The target was a polyketide cyclase from Paracoccus. Its binding site comprised β-strands and neighboring loops, with both hydrophobic and polar side chains, and the binder was a 118-residue nanobody.

Target sequence: MSPEARLVRDFWQAMNANDWAGVAERYLAHDFTGLWPQSAEIIDGRDQFVAVNGAFPGQGGWQFEVITLLSEGEQVVSDTRVTQLDLQIVARVITFHRIRNGLIAQQTEFWPDPYPVPEWRSGLLATDPQAARF

Starting nanobody sequence: QVQLVETGGGLVQAGGSLRLSCATSGFSISGFDLGWYRQAPGKERELVASISRGGSTDYADSVKGRFTISRDNAKNTISLEMNSLKPDDTAVYYCNILKIPGFILLNWGQGTQVTVSS

All structures and binding effects described here were computed predictions, not measurements. Residues were numbered sequentially along each chain, without an antibody numbering scheme. Each candidate carried mutations to the working design, meaning the best nanobody up to that point.

The first candidate, Phe103Val, replaced a CDR3 ring that lay among target Phe56, Trp62, Val82, Ile89, Ala91 and Trp111. Against the starting design, predicted binding was worse. No reliable bound arrangement emerged, and the mutation was dropped. Valine was probably too short to fill this hydrophobic pocket.

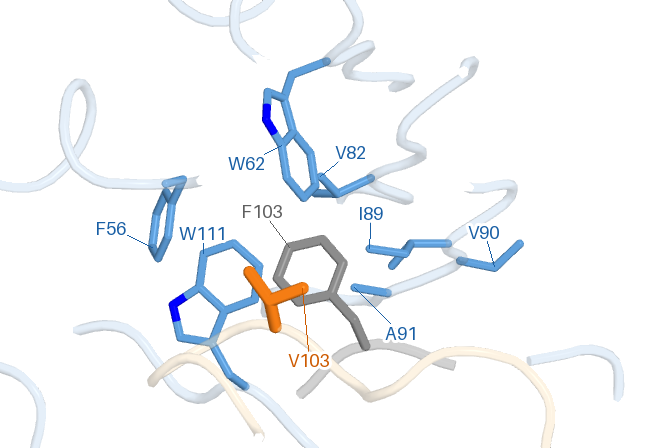
Phe103Val is shown with the old side chain gray, the new one orange and target residues blue, including Phe56, Trp62 and Trp111. Only one of the repeated predictions is pictured each time, with dashes for its possible hydrogen bonds; only those that persist from model to model count as bonds in the text.

Phe32Trp+Leu105Ile changed a CDR1 residue touching target Pro57, Gly58 and Leu87, and a CDR3 residue touching target Ile89. The pair was a predicted upgrade to binding and became the working design. Trp32 kept the earlier contacts and added target Gln84 and Ile89, whereas Ile105 only grazed target Gln88. The larger ring plausibly covered more of the site, although this candidate did not separate the two mutations.

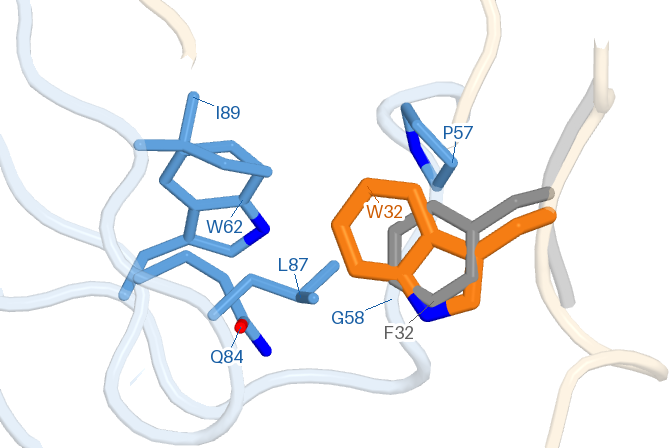
Phe32Trp is shown with target Pro57, Gly58, Gln84, Leu87 and Ile89.

Trp32Phe+Phe103Met removed the indole that reached target Gln84 and Ile89, along with the ring in the hydrophobic pocket. This variant was predicted to bind less strongly than the working design and was set aside. Phe32 no longer reached those two residues, and Met103 missed target Val82 and Trp111. Binder Arg53 gained a hydrogen bond to the backbone of target Ala55, but binder Lys99 lost its salt bridge to target Asp113. Reduced packing may have contributed to the decline.

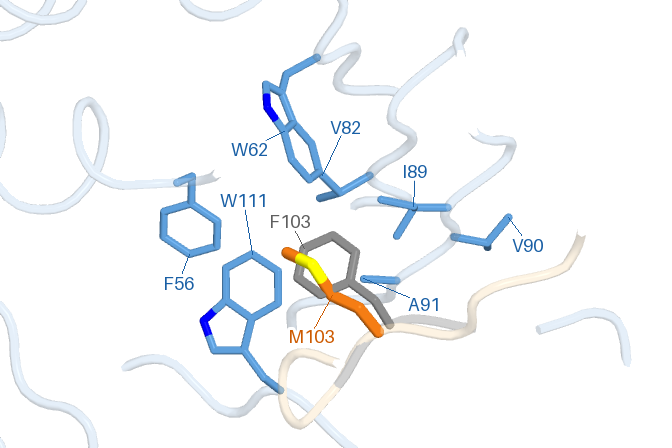
Phe103Met is shown with target Phe56, Trp62, Val82 and Trp111.

Phe103Met+Ile105Leu replaced the same pocket ring and the isoleucine that grazed target Gln88. The modeled complex suggested essentially unchanged binding, so the working design stayed. Met103 retained the pocket contacts except target Val82, and Leu105 met target Ile89. Binder Ile100 gained target Phe56, while binder Ile104 lost target Phe134. With Trp32 present, a long, flexible hydrophobic side chain could apparently stand in for the ring.

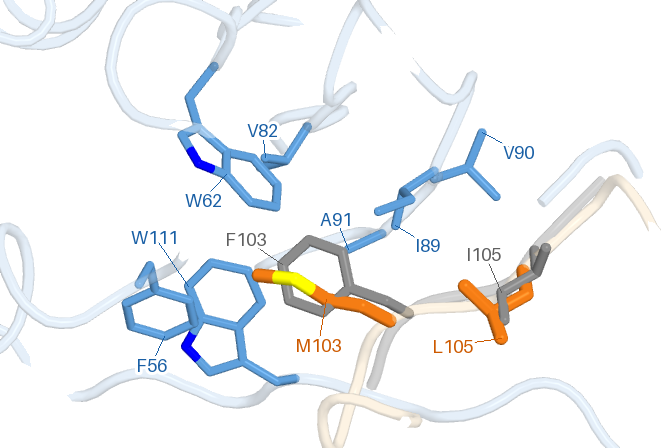
Phe103Met+Ile105Leu is shown with target Trp62, Ile89 and Trp111.

Arg53Val shortened a CDR2 side chain that rested on target Pro57. Predicted binding was equivalent to that of the working design, which was retained. Val53 made no lasting contact, and binder Phe103 lost touch with target Val82. The arginine's contact therefore seemed dispensable.

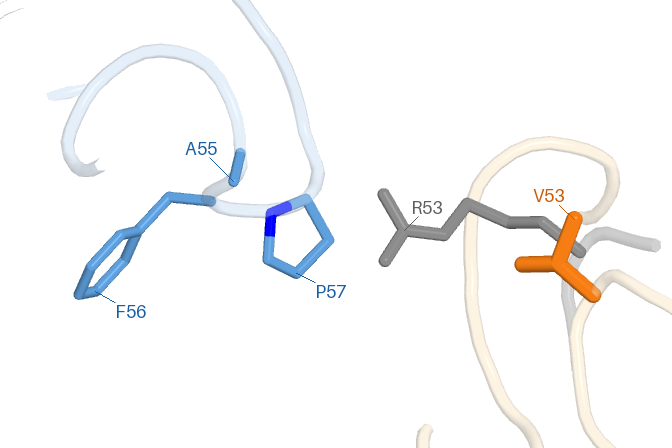
Arg53Val is shown with target Ala55, Phe56 and Pro57.

Gly31Glu added a side chain where the CDR1 backbone formed a hydrogen bond with the backbone of target Gly58. It amounted to an upgrade in computed binding and was carried forward. Glu31 now bonded to that backbone through its side chain, perhaps anchoring the loop more favorably. The gain came despite looser contact of binder Arg53 and Ile100 with target Pro57, and of binder Phe103 with target Val82.

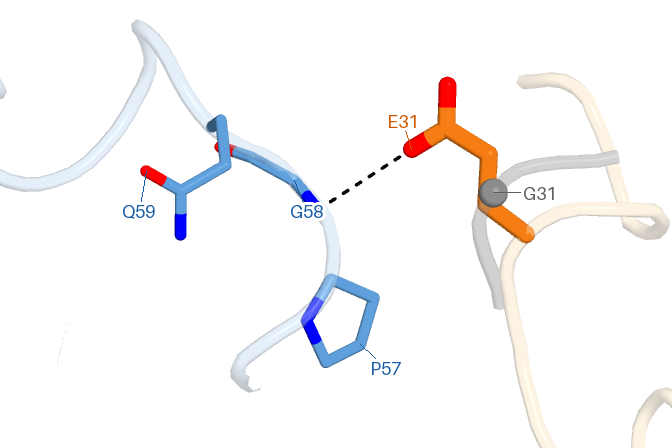
Gly31Glu is shown with target Pro57, Gly58 and Gln59.

Trp32Phe, on its own, replaced the indole lying against target Pro57, Gln84, Leu87 and Ile89. In the prediction, the variant seemed to bind less strongly than the working design, and Trp32 stayed. Phe32 held only target Pro57 and Leu87. This isolated a benefit of tryptophan, most likely its reach toward target Gln84 and Ile89.

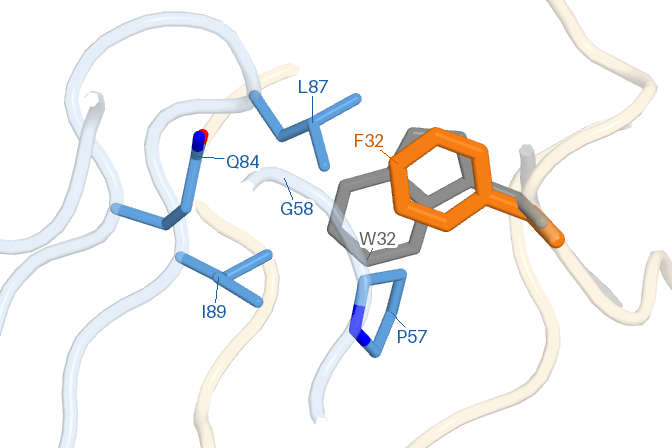
Trp32Phe is shown with target Pro57, Gln84, Leu87 and Ile89.

Arg53Ser+Phe103Leu altered an arginine that now only brushed target Ala55 and Pro57, and the ring contacting target Phe56, Trp62, Ile89, Val90, Ala91 and Trp111. The modeled complex suggested much looser binding, and the pair was rejected. Ser53 had no stable contact, and Leu103 touched only target Ile89. Binder Leu106 lost its backbone hydrogen bond to target Gln88, while binder Glu44 and Ile105 lost target Pro116 and Ile89, respectively. Since losing the arginine had been tolerated earlier, poor pocket filling was the likelier cause.

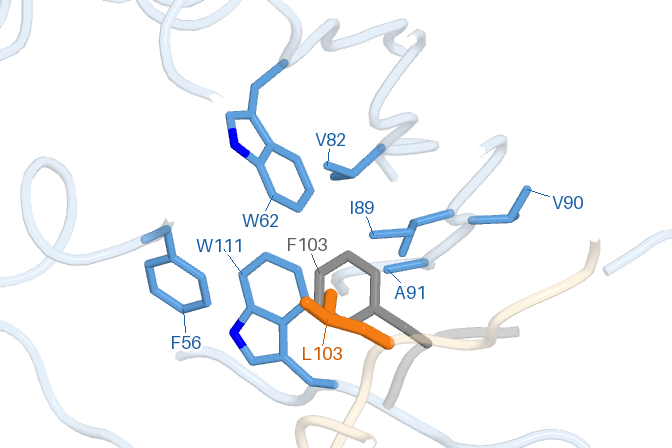
Phe103Leu is shown with target Phe56, Trp62, Ile89 and Trp111.

In Trp32Leu+Pro101Asn+Ile104Trp+Asn107Gly, the indole beside target Pro57 and Leu87 was replaced along with three CDR3 residues. Pro101 had grazed target Asp113, and Asn107 had touched target Gln88. Ile104 had lain against target Pro114 and Phe134 while pairing its backbone with target Val90. Predicted binding was far worse than for the working design, which stayed. The nanobody could not be placed reliably, so no contacts explained the result, although losing Trp32 probably contributed.

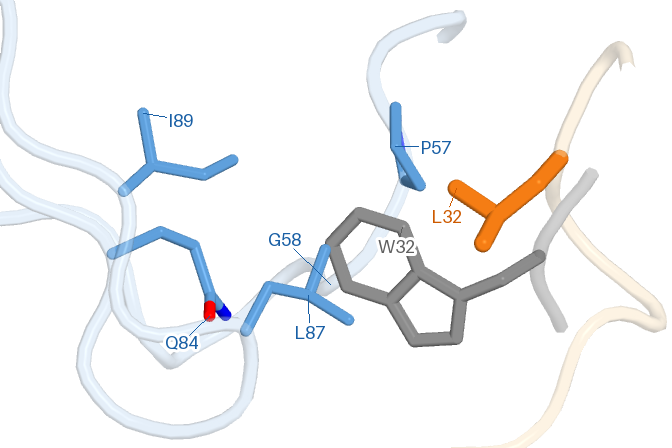
Trp32Leu is shown with target Pro57, Gln84, Leu87 and Ile89.

Gly54Ser changed a CDR2 residue with no persistent target contact. It was a neutral mutation for predicted binding and was not adopted. Ser54 also stayed clear of the target, which probably explained the tolerance, although binder Asn107 lost its contact with target Gln88.

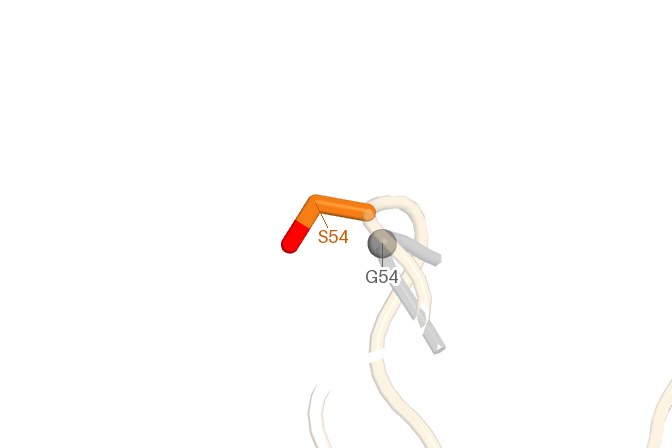
Gly54Ser is shown with no target residue near enough to be drawn.

Ser28Asp+Arg53Thr+Gly54Ser+Ile104Arg changed three residues with little or no target contact, plus the isoleucine beside target Pro114 and Phe134. The variant was predicted to bind far more strongly and became the working design. Asp28, Thr53 and Ser54 made no lasting contacts. Arg104 preserved the isoleucine's packing and its backbone bond to target Val90, and binder Phe103 regained target Val82. These small differences did not explain so large a gain. A positive charge at 104 may have suited this acidic target, but no single mutation could be credited.

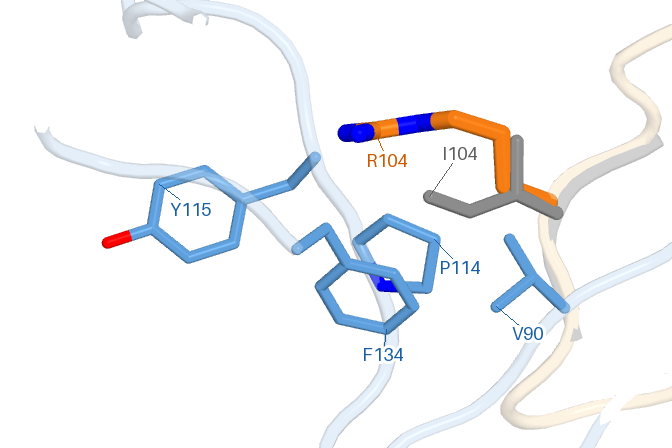
Ile104Arg is shown with target Val90, Pro114, Tyr115 and Phe134.

Leu98Gly+Arg104Lys replaced a CDR3 leucine with no regular target partner and the arginine lying on target Pro114 and Phe134. The modeled complex suggested tighter binding, and both mutations were kept. Gly98 remained out of contact, Lys104 reproduced the arginine's interactions, and binder Lys99 lost its salt bridge to target Asp113. The contacts left the gain unexplained, though glycine may have let the loop settle differently.

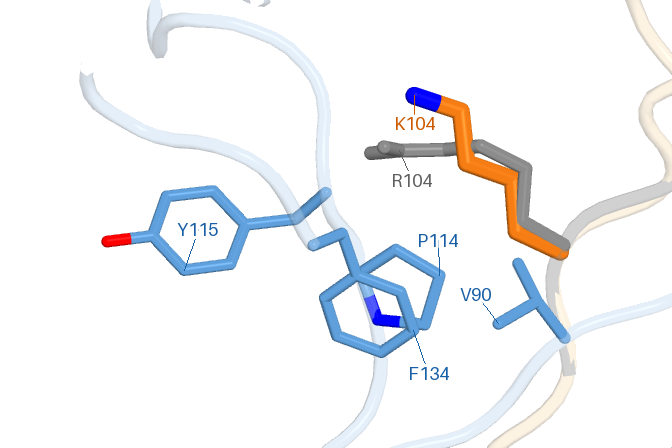
Arg104Lys is shown with target Val90, Pro114, Tyr115 and Phe134.

Ile100Val+Ile105Gln changed two neighbors of target Ile89, which Ile100 grazed and Ile105 by then contacted firmly. Relative to the working design, computed binding was far worse, and the pair was discarded. Val100 only brushed target Phe56, and Gln105 scarcely reached target Ile89. Binder Leu106 gained target Leu87 but lost its backbone bond to target Gln88, and binder Val2 and Glu44 lost target Asp86 and Pro116, respectively. A polar residue at 105 may have unsettled the strand pairing, and the return of binder Lys99's salt bridge did not compensate.

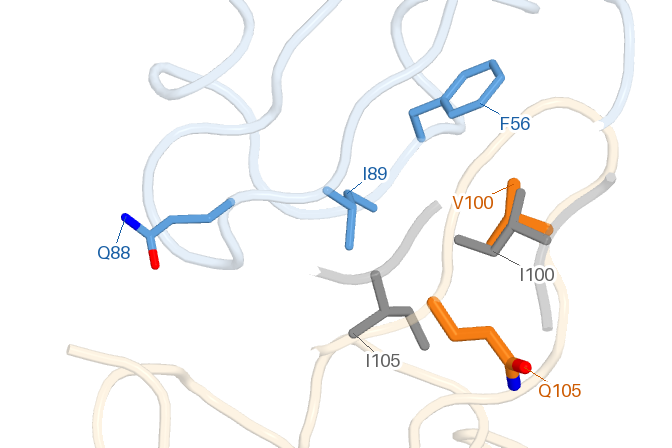
Ile100Val+Ile105Gln is shown with target Phe56, Gln88 and Ile89.

Gly102Tyr+Phe103Val replaced a glycine whose backbone bonded to target Asp113, together with the adjacent pocket ring. The pair was a predicted downgrade to binding and was not kept. Tyr102 preserved the hydrogen bond and leaned on target Trp111, but Val103 merely skimmed target Val90, Ala91 and Pro114. A neighboring aromatic ring apparently could not make up for a vacated pocket.

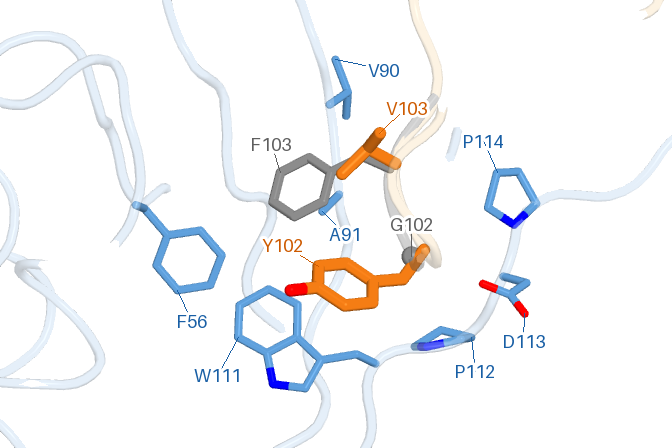
Gly102Tyr+Phe103Val is shown with target Ala91, Trp111 and Asp113.

Ile105Val+Asn107Leu altered residues touching target Ile89 and Gln88, respectively. In the model, the variant seemed to bind about as strongly as the working design, which stayed. Val105 only grazed target Gln88, Leu107 contacted target Leu87 and Gln88, and binder Phe103 exchanged target Val90 for Phe56. Packing gained at 107 may have offset that lost at 105.

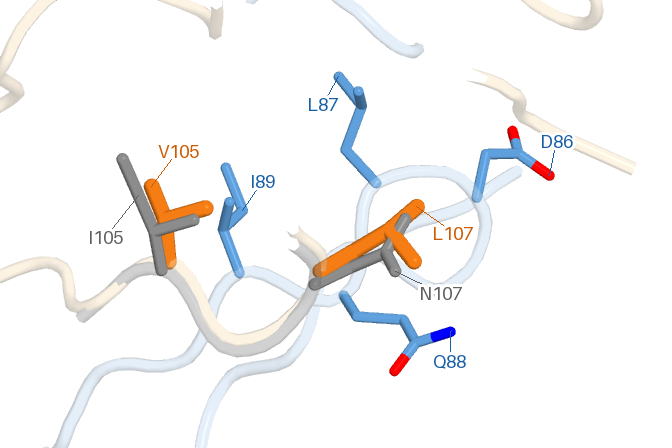
Ile105Val+Asn107Leu is shown with target Leu87, Gln88 and Ile89.

Gly102Val+Phe103Leu changed the glycine bonded to target Asp113 and the ring enclosed by target Trp62, Trp111 and their neighbors. The modeled complex suggested much looser binding, and neither mutation was retained. Val102 kept the backbone bond and touched target Trp111, but Leu103 contacted only target Ile89, and binder Glu31 lost target Pro57. Although hydrophobic, branched leucine again appeared to fit the pocket poorly.

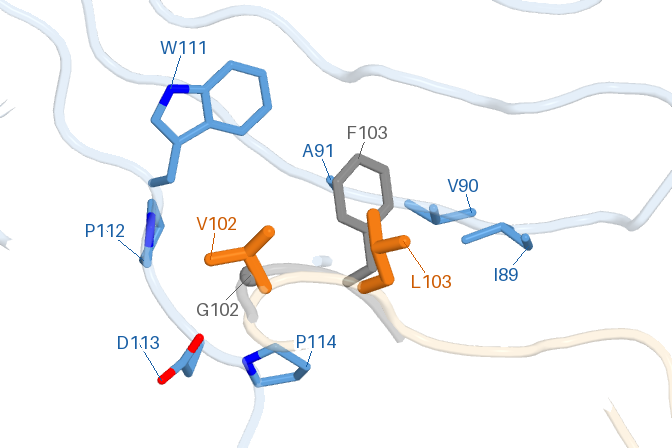
Gly102Val+Phe103Leu is shown with target Ile89, Trp111 and Asp113.

Thr53Ile+Gly98Leu+Lys99Arg+Lys104Val replaced three residues lacking stable target contacts and the lysine against target Pro114 and Phe134. Predicted binding was far worse than for the working design, which was unchanged. Ile53 and Leu98 stayed out of contact, Arg99 formed a salt bridge with target Asp113, and Val104 kept the lysine's interactions, while binder Glu31 lost target Pro57. The contacts hardly accounted for the drop, which may have reflected the loss of the previously favored combination of Gly98 and Lys104.

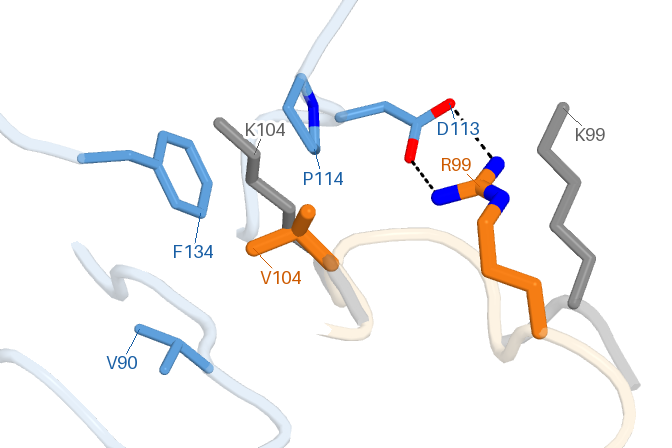
Lys99Arg+Lys104Val is shown with target Val90, Asp113, Pro114 and Phe134.

Pro101Ile+Gly102Thr changed the proline that grazed target Asp113 and the glycine whose backbone bonded to it. This was a large predicted downgrade to binding and was rejected. No dependable complex was obtained, so new contacts could not be assigned. Proline and glycine often support tight turns, and two β-branched residues may have distorted the loop presenting Phe103.

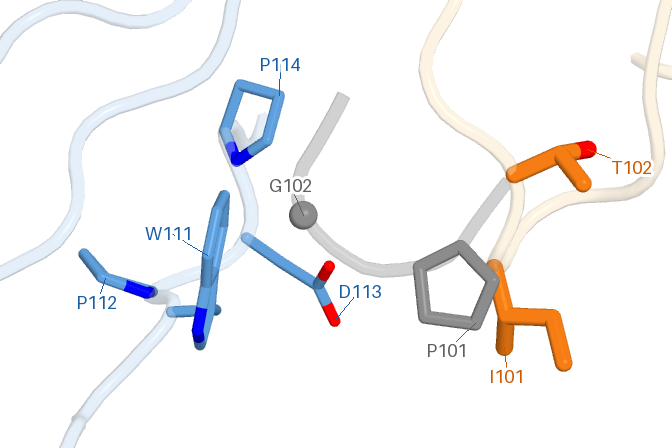
Pro101Ile+Gly102Thr is laid onto the working design's pose, with target Trp111, Pro112, Asp113 and Pro114.

The best design overall was the one reached with Leu98Gly+Arg104Lys. Relative to the start, it carried Ser28Asp+Gly31Glu+Phe32Trp+Arg53Thr+Gly54Ser+Leu98Gly+Ile104Lys+Leu105Ile. Its predicted binding was far better, and its interface was modeled with confidence.

Final nanobody sequence: QVQLVETGGGLVQAGGSLRLSCATSGFDISEWDLGWYRQAPGKERELVASISTSGSTDYADSVKGRFTISRDNAKNTISLEMNSLKPDDTAVYYCNIGKIPGFKILNWGQGTQVTVSS

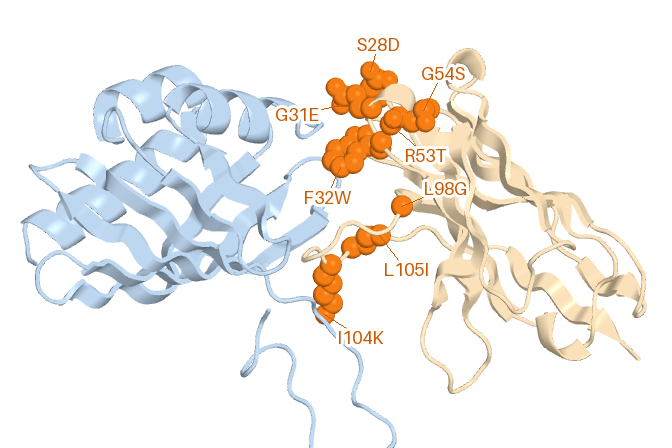
The whole final complex is shown with the target pale blue, the binder pale orange and side chains differing from the start as orange spheres.

Taken together, the predictions favored a binder whose CDR3 paired with a target strand, through backbone hydrogen bonds from positions 104 and 106 to target Val90 and Gln88, while Phe103 filled the pocket lined by target Trp62, Val82, Ile89, Ala91 and Trp111. Methionine at 103 was tolerated in one combination. In CDR1, they favored tryptophan at 32, spanning target Pro57, Leu87 and Ile89, and glutamate at 31, bonding to the backbone of target Gly58, both supported by single mutations. Evidence from combinations pointed to a long, positively charged side chain at binder position 104, glycine at 98 and an aliphatic residue at 105, whereas positions 53 and 54 seemed permissive.

The predictions disfavored valine or leucine at binder position 103 and smaller side chains at 32. Candidates that placed glutamine at 105 or replaced Pro101 or Gly102 also fared poorly, although none of these changes was tested alone. A salt bridge to target Asp113 appeared dispensable, and was no substitute for a filled pocket and intact backbone pairing.